Fitting an antibody to a DUF3006 protein

A leucine near the end of a helix, with a lysine on either side, marks the site our antibody faces on a DUF3006 domain-containing protein from Bacillales. The site extends from that helix to strands and loops rich in acidic residues. Every structure and binding outcome here comes from computation, and none has been measured.

The target sequence is: MNSNKYTLDRFEDGKAVFLSKEDESKQVLLDDKIVSDLSEGDIVKLHVDPEGKWAVQCKLEDETAERKKEVNDLIEKLKNK

The starting antibody Fv is: VH: EVQLVESGGGLVQPGGSLRLSCAASGFNFSNYAISWVRQAPGKGLEWVASIIIPVDYTDYADSVKGRFTISADTSKNTAYLQMNSLRAEDTAVYYCARMSLSFLRMDLWGQGTLVTVSS VL: DIQMTQSPSSLSASVGDRVTITCRASQDIDSYLAWYQQKPGKAPKLLIYSASRLYSGVPSRFSGSGSGTDFTLTISSLQPEDFATYYCQQLYNSSGTFGQGTKVEIK

Backbone model:
Amino acid sequence: MNSNKYTLDRFEDGKAVFLSKEDESKQVLLDDKIVSDLSEGDIVKLHVDPEGKWAVQCKLEDETAERKKEVNDLIEKLKNK
Amino acid sequence: EVQLVESGGGLVQPGGSLRLSCAASGFNFSNYAISWVRQAPGKGLEWVASIIIPVDYTDYADSVKGRFTISADTSKNTAYLQMNSLRAEDTAVYYCARMSLSFLRMDLWGQGTLVTVSS
Amino acid sequence: DIQMTQSPSSLSASVGDRVTITCRASQDIDSYLAWYQQKPGKAPKLLIYSASRLYSGVPSRFSGSGSGTDFTLTISSLQPEDFATYYCQQLYNSSGTFGQGTKVEIK
Repeated sequence: MNSNKYTLDRFEDGKAVFLSKEDESKQVLLDDKIVSDLSEGDIVKLHVDPEGKWAVQCKLEDETAERKKEVNDLIEKLKNK
Repeated sequence: EVQLVESGGGLVQPGGSLRLSCAASGFNFSNYAISWVRQAPGKGLEWVASIIIPVDYTDYADSVKGRFTISADTSKNTAYLQMNSLRAEDTAVYYCARMSLSFLRMDLWGQGTLVTVSS
Repeated sequence: DIQMTQSPSSLSASVGDRVTITCRASQDIDSYLAWYQQKPGKAPKLLIYSASRLYSGVPSRFSGSGSGTDFTLTISSLQPEDFATYYCQQLYNSSGTFGQGTKVEIK
């Protein structure tokens, strides 16, 4: 069940860009200052709070670690000509 | 306001040297690869060199190997292409491009800088 | 070296047409393929990555398919702003080889 799971893809232009794991063309942008404790590659749950604003619900530590392994494998694959 | 800006292009004689710069603004290079891609007049895109910044890995096209050196200075958020022993066939617009390592795509490109190698 | 061969080299089409461009890799590249659009005097723009994933902000009339060695870019209903040159690129390894390009022209 991935509908509320997002990857913190990058920080740019003062925003943290979160990509939906279900559909990576869907983005949520949060001010980078309110998520300064997160790093690129982190997998989180996002939700809409009672005020109608997007917010981080929690960081998914196991999925973050698994995704980081996948990215490291991609980097090693790139080096293998 | 997220952008890459190439500079350092110009007219140079065969055998000469140029150094191209690729300055990033609005994001940090540290977790990306940066590639140089060139396009000769009327021709297609040709990959030239890449640096995978987190692991400091560089790679070059055979046509430039030994003559070109790619580097990055993360403290200046800038990548470089040192071009030595230039030849007429190196004449092209040189683009730098940011490559996401998470999704393997070149999702940000500069406007290009023209290098002309002519007597 | 991984060679990428696009076909056709050029095509003429009318607004509203369905356009299909193909790209063949000289070896199995899994799904590590991207598609770009380039207009004269401009830098390329990313359309599709991982063979079939639509990049953010790209119109849904663009789609990609394929894996292994054979890949297709489809424009379901060609629009005036889609007349451009299209490139595939392998990202299976660090060499990032491009196809030779396909020019889509107005009929």

Numbering is sequential along each chain. Antibody residues are marked heavy-chain or light-chain, and their contact partners belong to the target. Each mutant is built on the current lead, initially the starting design, and compared with it.

What happens with heavy-chain Asp59Tyr and Arg98Pro? The aspartate forms a salt bridge with Lys81, and the arginine forms one with Glu12. The mutant is predicted to bind far more weakly. Tyrosine hydrogen-bonds to the backbone of Leu78 and Lys79, proline has no steady partner, and the heavy chain loses contacts around Glu12 and Asp13. Giving up the charge pairs probably outweighs the new bonds.

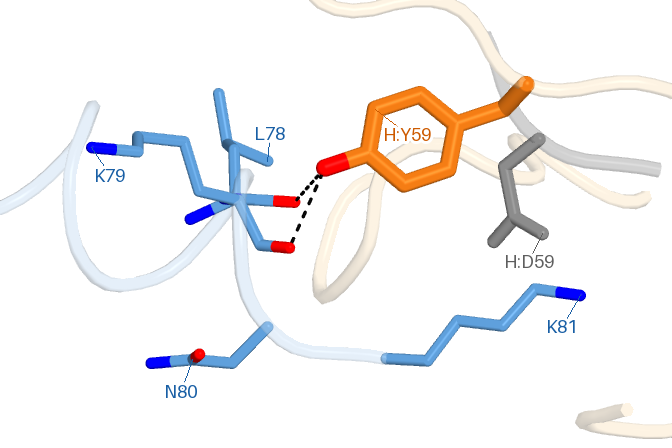
Heavy-chain Asp59Tyr beside target Leu78, Lys79, Asn80 and Lys81, with the old side chain gray, the new one orange and the target's residues blue. In every panel, a dashed line is a polar contact in that particular model; the text goes by what most predictions agree on, which may be fewer bonds.

How does heavy-chain Asn31Thr fare? The asparagine, in CDR-H1, hydrogen-bonds to Glu40. The swap is predicted to be neutral. Threonine makes the same bond, so either small polar side chain seems to serve.

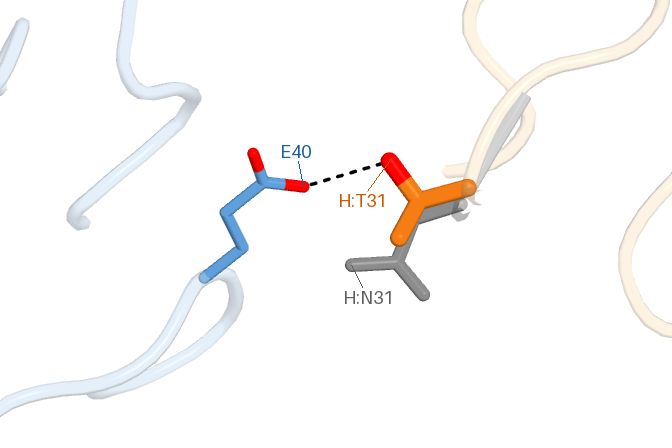
Heavy-chain Asn31Thr beside target Glu40.

What does heavy-chain Phe27His do? The phenylalanine rests against Glu12. Predicted affinity stays about the same. Histidine lies against Phe11 instead, while heavy-chain Tyr32 reaches Glu40 and heavy-chain Arg98 bonds to the Phe11 backbone. These gains may offset the contacts that heavy-chain Val2 and Gly26 lose around Glu12 and Asp13.

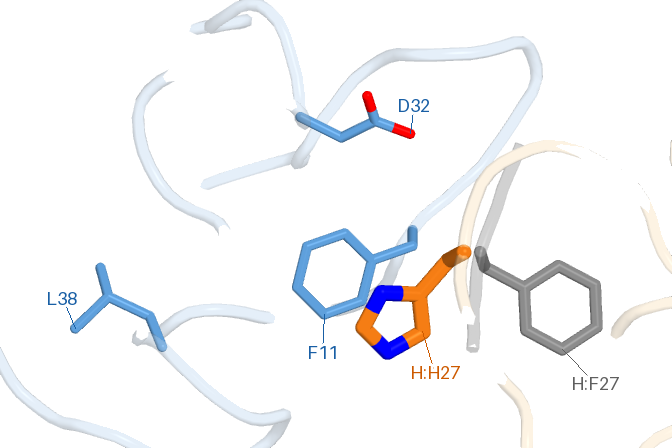
Heavy-chain Phe27His with target Phe11, Asp32 and Leu38, the old binder laid onto the new pose.

What about heavy-chain Tyr32Leu with Asp59Ile? The tyrosine only grazes Arg10, while the aspartate pairs with Lys81. Predicted affinity falls. Neither new side chain holds a steady contact, and heavy-chain Asn31 loses its bond to Glu40. Isoleucine cannot answer lysine's charge, which may be part of the cost.

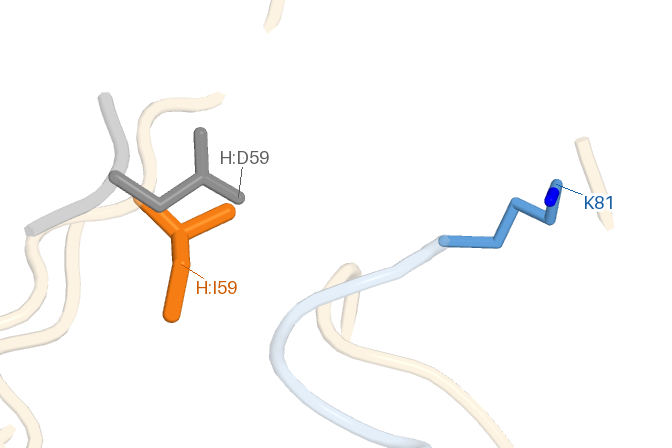
Heavy-chain Asp59Ile beside target Lys81.

How does heavy-chain Tyr32Trp compare? It replaces the same tyrosine at the edge of Arg10. This mutant is predicted to bind more tightly and becomes the current lead. Tryptophan settles against Arg10, probably because its broader ring spans a gap that tyrosine leaves. Aromatic faces are good partners for arginine's flat, charged end.

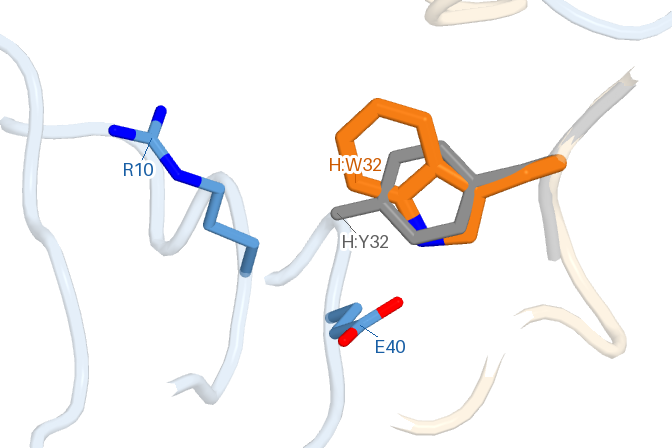
Heavy-chain Tyr32Trp with target Arg10 and Glu40.

What follows from heavy-chain Gly26His? The glycine makes a backbone-to-backbone hydrogen bond with Asp13. Predicted binding is essentially unchanged. Histidine keeps the bond and leans against Asp13, but that added contact apparently contributes little.

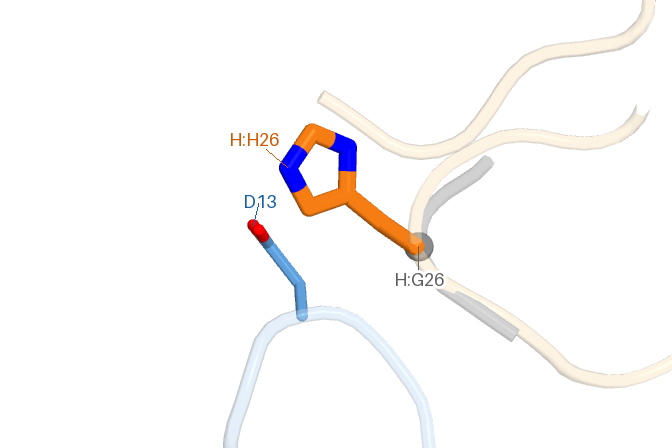
Heavy-chain Gly26His beside target Asp13.

What is the effect of light-chain Asn93Tyr? This CDR-L3 asparagine brushes Leu78, Asn80 and Lys81. The swap is predicted to be neutral. Tyrosine lies against Asn80 and Lys81, and Leu78 gains contacts, but heavy-chain Asp59 and light-chain Ser95 lose some of their hold on Lys81. The exchange seems to come out even.

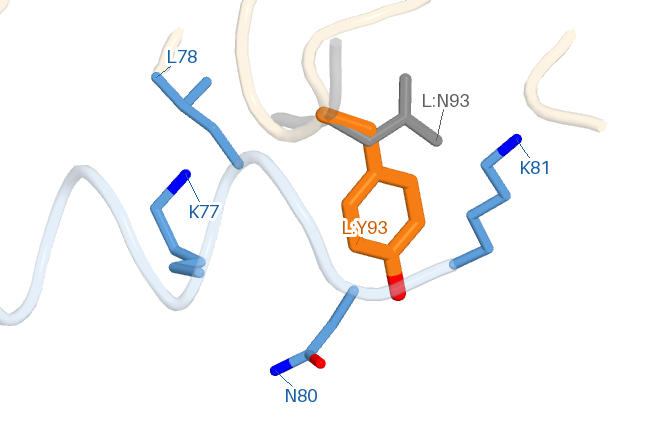
Light-chain Asn93Tyr among target Lys77, Leu78, Asn80 and Lys81.

How do heavy-chain Arg98Tyr and light-chain Tyr92Phe work together? The arginine pairs with Glu12, despite sitting near the like-charged Arg10, and the tyrosine's backbone bonds to Lys77. Predicted affinity falls sharply. Phenylalanine preserves that backbone bond, whereas the new tyrosine has no steady contact. The missing salt bridge is the likelier cause.

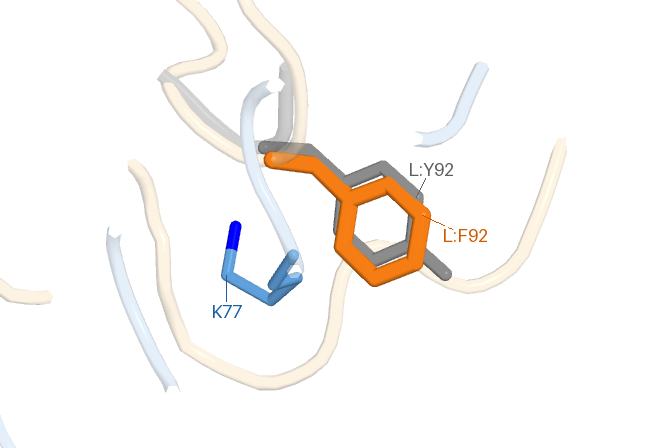
Light-chain Tyr92Phe beside target Lys77.

What comes of heavy-chain Arg98Lys with light-chain Ser56Asn? The arginine bridges to Glu12, and the serine touches Gln27 and bonds to the Ser25 backbone. The pair is predicted to be strongly deleterious. Lysine turns to Glu40, and asparagine bonds to Arg10 and Gln27. Meanwhile, heavy-chain Trp32 leaves Arg10 and the contacts with Asp13 disappear. Positive charge alone may be insufficient at heavy-chain position 98, though either swap could drive this rearrangement.

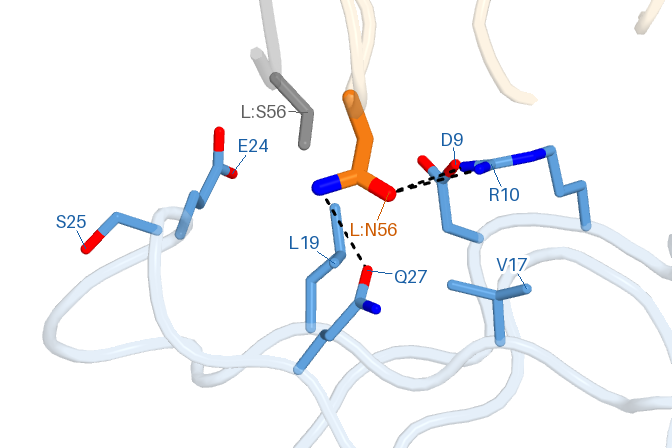
Light-chain Ser56Asn with target Arg10, Leu19, Ser25, Gln27 and their neighbors.

Where do heavy-chain Asn31Asp and Met99Ile take the design? In the current lead, the asparagine only just reaches Glu40 and the methionine skims Leu78. The mutant is predicted to bind more weakly. Isoleucine makes no steady contact, and aspartate puts a negative charge close to Glu40. Repulsion is a plausible contributor.

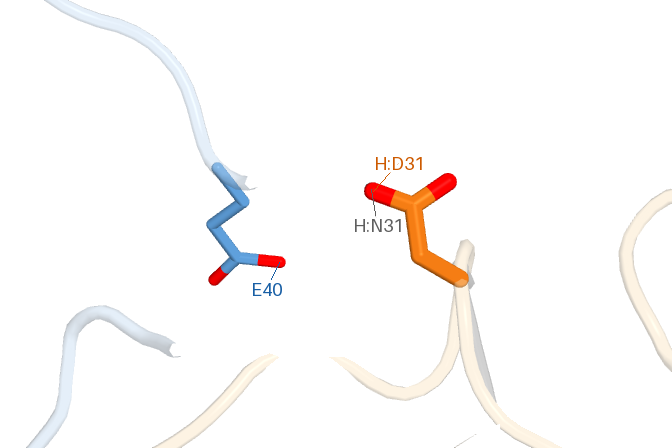
Heavy-chain Asn31Asp beside target Glu40.

What about heavy-chain Gly26Ser with light-chain Arg53Thr? The glycine bonds to the Asp13 backbone, and the arginine forms a salt bridge with Glu24. Predicted affinity rises, and this mutant becomes the current lead. Serine keeps the backbone bond and nestles against Asp13, threonine only grazes Glu24 and Ser25, and heavy-chain Phe103 gains contact with Thr7. A closer fit may repay the lost salt bridge, but neither swap can be credited alone.

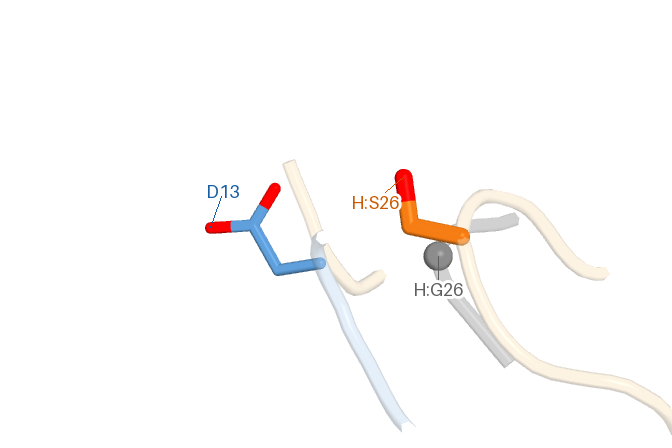
Heavy-chain Gly26Ser beside target Asp13.

What happens with heavy-chain Tyr57Arg and light-chain Ser94Arg? The tyrosine lies along Lys79 and bonds to its backbone, while the serine bonds to the Leu78 backbone. The mutant is predicted to bind much more weakly. The heavy-chain arginine scarcely reaches Lys79. The light-chain arginine bonds to the backbone of Leu78 and Lys79, but the backbone-to-backbone link is gone. Losing the ring and adding positive charge beside a lysine-rich tail could both hurt.

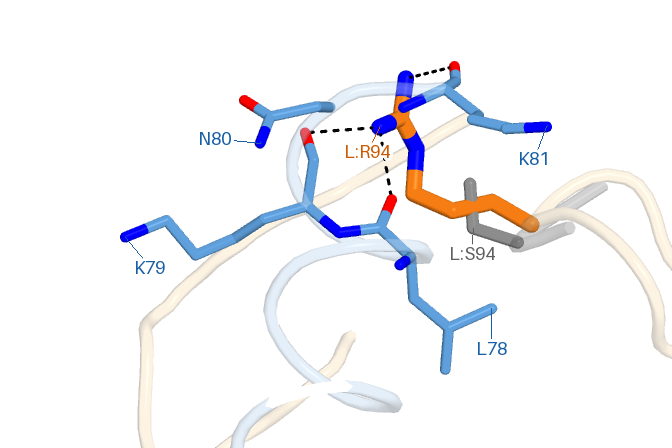
Light-chain Ser94Arg with target Leu78, Lys79, Asn80 and Lys81.

How do light-chain Leu54Ile and Ser94Ile fare? The leucine brushes Ser25, and the serine bonds to Leu78 through both backbone and side chain. Predicted affinity holds level. The first isoleucine remains peripheral. The second keeps the backbone bond and rests against Leu78 and Lys81, perhaps making up for the missing hydroxyl.

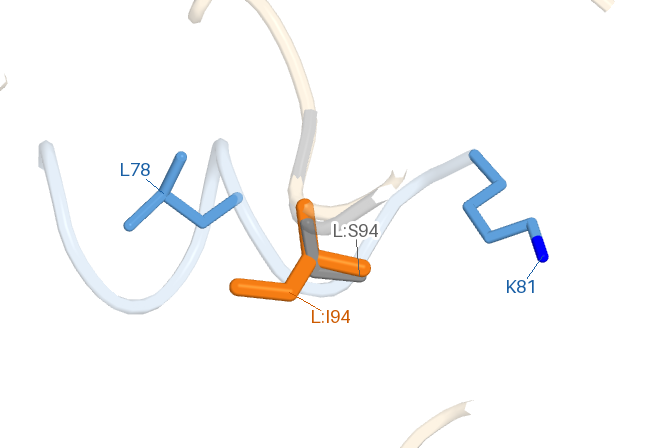
Light-chain Ser94Ile with target Leu78 and Lys81.

What do heavy-chain Phe27Ile and Ser102His do? The phenylalanine touches Glu12, and the serine's backbone bonds to Arg67. Predicted affinity drops steeply. Histidine retains that bond and meets Gly41 and Val71, but isoleucine has no steady partner, and heavy-chain Val2 and Ser26 lose their contacts around Glu12 and Asp13. An aromatic ring may be needed at heavy-chain position 27, or the larger residue in CDR-H3 may shift the fit.

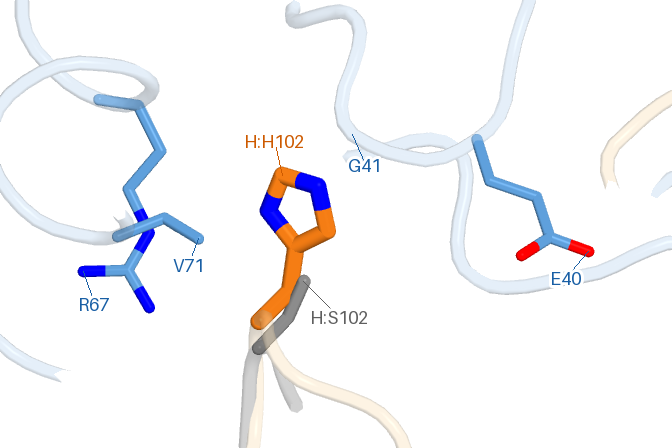
Heavy-chain Ser102His among target Glu40, Gly41, Arg67 and Val71.

What results from heavy-chain Ser100Ile with light-chain Ser94Met? The first serine is at the fringe of Asp9, and the second bonds to Leu78. The combination is predicted to be deleterious. Methionine keeps the backbone bond and lies against Leu78, while isoleucine only skims Asp9 and Arg10. Heavy-chain Phe103 loses contact with Asp9 and Leu19, suggesting that extra bulk may disturb CDR-H3.

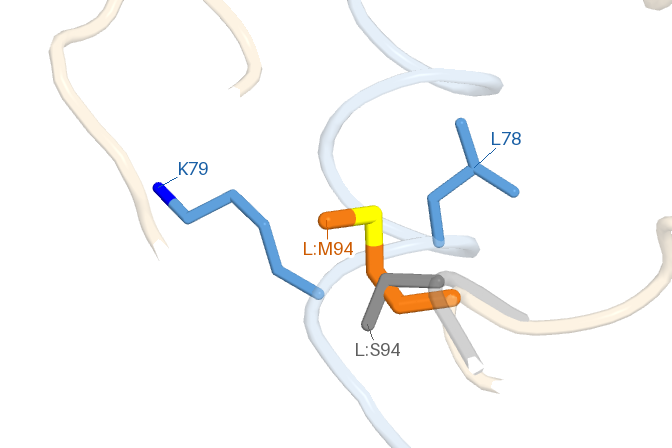
Light-chain Ser94Met with target Leu78 and Lys79.

How about heavy-chain Ser26Trp with light-chain Ser56Leu? These serines hydrogen-bond to Asp13 and Gln27, respectively. Weaker binding is predicted. Tryptophan preserves the Asp13 contacts, leucine touches Gln27 without a hydrogen bond, and heavy-chain Phe103 slips off Thr7. Large greasy groups may suit these polar spots poorly, though the contacts do not settle the cause.

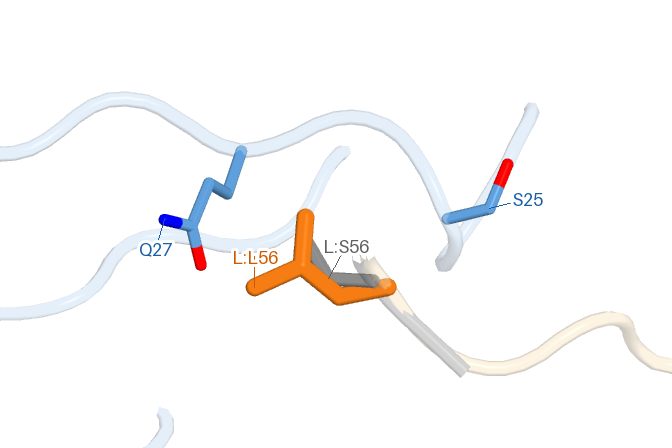
Light-chain Ser56Leu with target Ser25 and Gln27.

What does heavy-chain Asn31Thr do alongside heavy-chain Met106Thr? The asparagine has only a slight contact with Glu40, and the methionine has no steady target partner. The pair is predicted to be beneficial and becomes the current lead. Heavy-chain Thr31 hydrogen-bonds to Glu40, heavy-chain Thr106 stays clear of the target, and light-chain Ser56 loses its bond to Gln27. Restoring the Glu40 bond may help, but that swap was neutral in the starting design, so an indirect effect of the other is also possible.

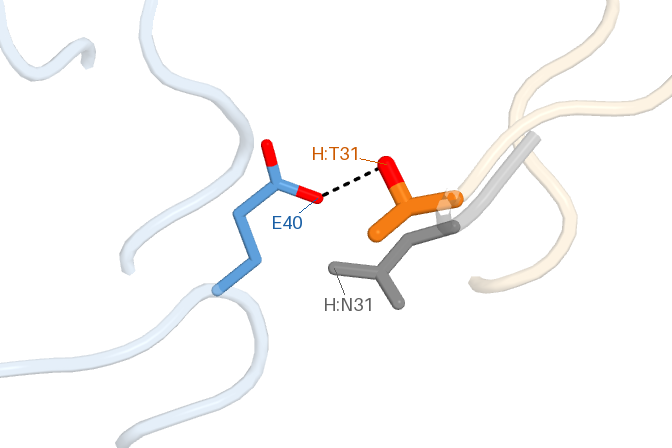
Heavy-chain Asn31Thr beside target Glu40.

What comes of heavy-chain Ser26Arg with Arg98Trp? The serine holds Asp13, and the arginine pairs with Glu12. Predicted affinity falls a long way. Neither replacement makes a steady contact, and light-chain Ser94 also loses a bond to Leu78. Every mutant that replaces heavy-chain Arg98 fares this poorly, which points to its importance, although each carries a second swap.

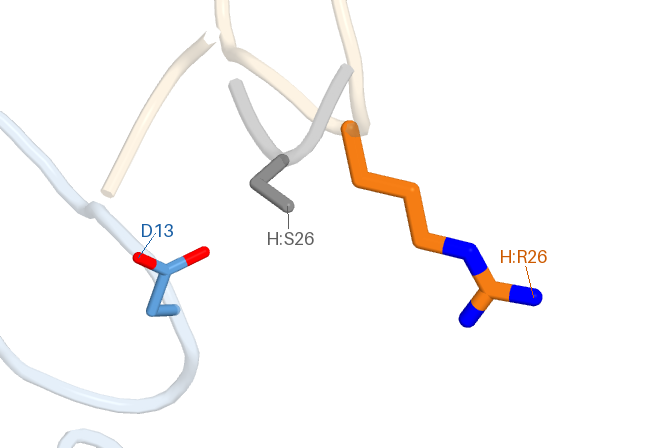
Heavy-chain Ser26Arg beside target Asp13.

The best design carries heavy-chain Gly26Ser, Asn31Thr, Tyr32Trp and Met106Thr, plus light-chain Arg53Thr. It is predicted to bind far more tightly than the starting antibody, and its interface is modelled with confidence.

Its sequence is: VH: EVQLVESGGGLVQPGGSLRLSCAASSFNFSTWAISWVRQAPGKGLEWVASIIIPVDYTDYADSVKGRFTISADTSKNTAYLQMNSLRAEDTAVYYCARMSLSFLRTDLWGQGTLVTVSS VL: DIQMTQSPSSLSASVGDRVTITCRASQDIDSYLAWYQQKPGKAPKLLIYSASTLYSGVPSRFSGSGSGTDFTLTISSLQPEDFATYYCQQLYNSSGTFGQGTKVEIK

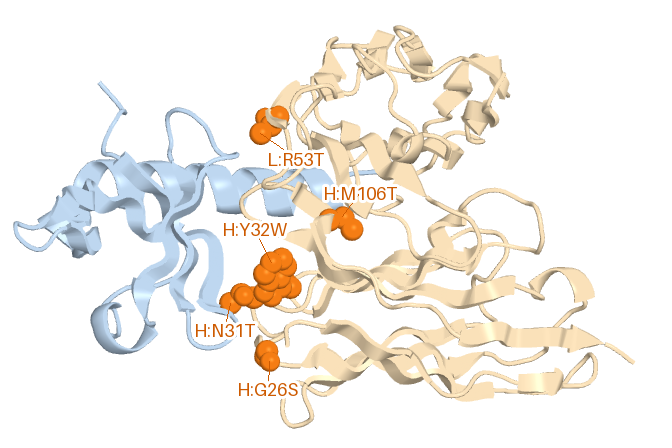
The final complex, with the target pale blue, the binder pale orange and side chains that differ from the start as orange spheres.

So what does this target want? On the strands and loops, the predictions favor arginine at heavy-chain position 98 for Glu12, and tryptophan at heavy-chain position 32 for Arg10, the only gain traced to a single swap. They also favor a small residue at heavy-chain position 26 by Asp13, a ring at heavy-chain position 27 and an uncharged hydrogen-bond donor at heavy-chain position 31 for Glu40. Heavy-chain Phe103 and Arg105, never swapped, meet Leu19 and Asp9, respectively.

Along the helix, the modelled interface uses hydrophobic side chains, with heavy-chain Ile52, Val55, Leu101 and Leu104 covering Leu74, Ile75 and Leu78, though none was varied. At its end, the predictions favor keeping heavy-chain Tyr57 against Lys79, heavy-chain Asp59 opposite Lys81 and the backbone bond from light-chain position 94 to Leu78.

Judging from paired swaps, the predictions disfavor an acid beside Glu40, arginines near the lysine-rich tail, added bulk at heavy-chain positions 100 and 102, and any tested replacement for heavy-chain Arg98, even lysine.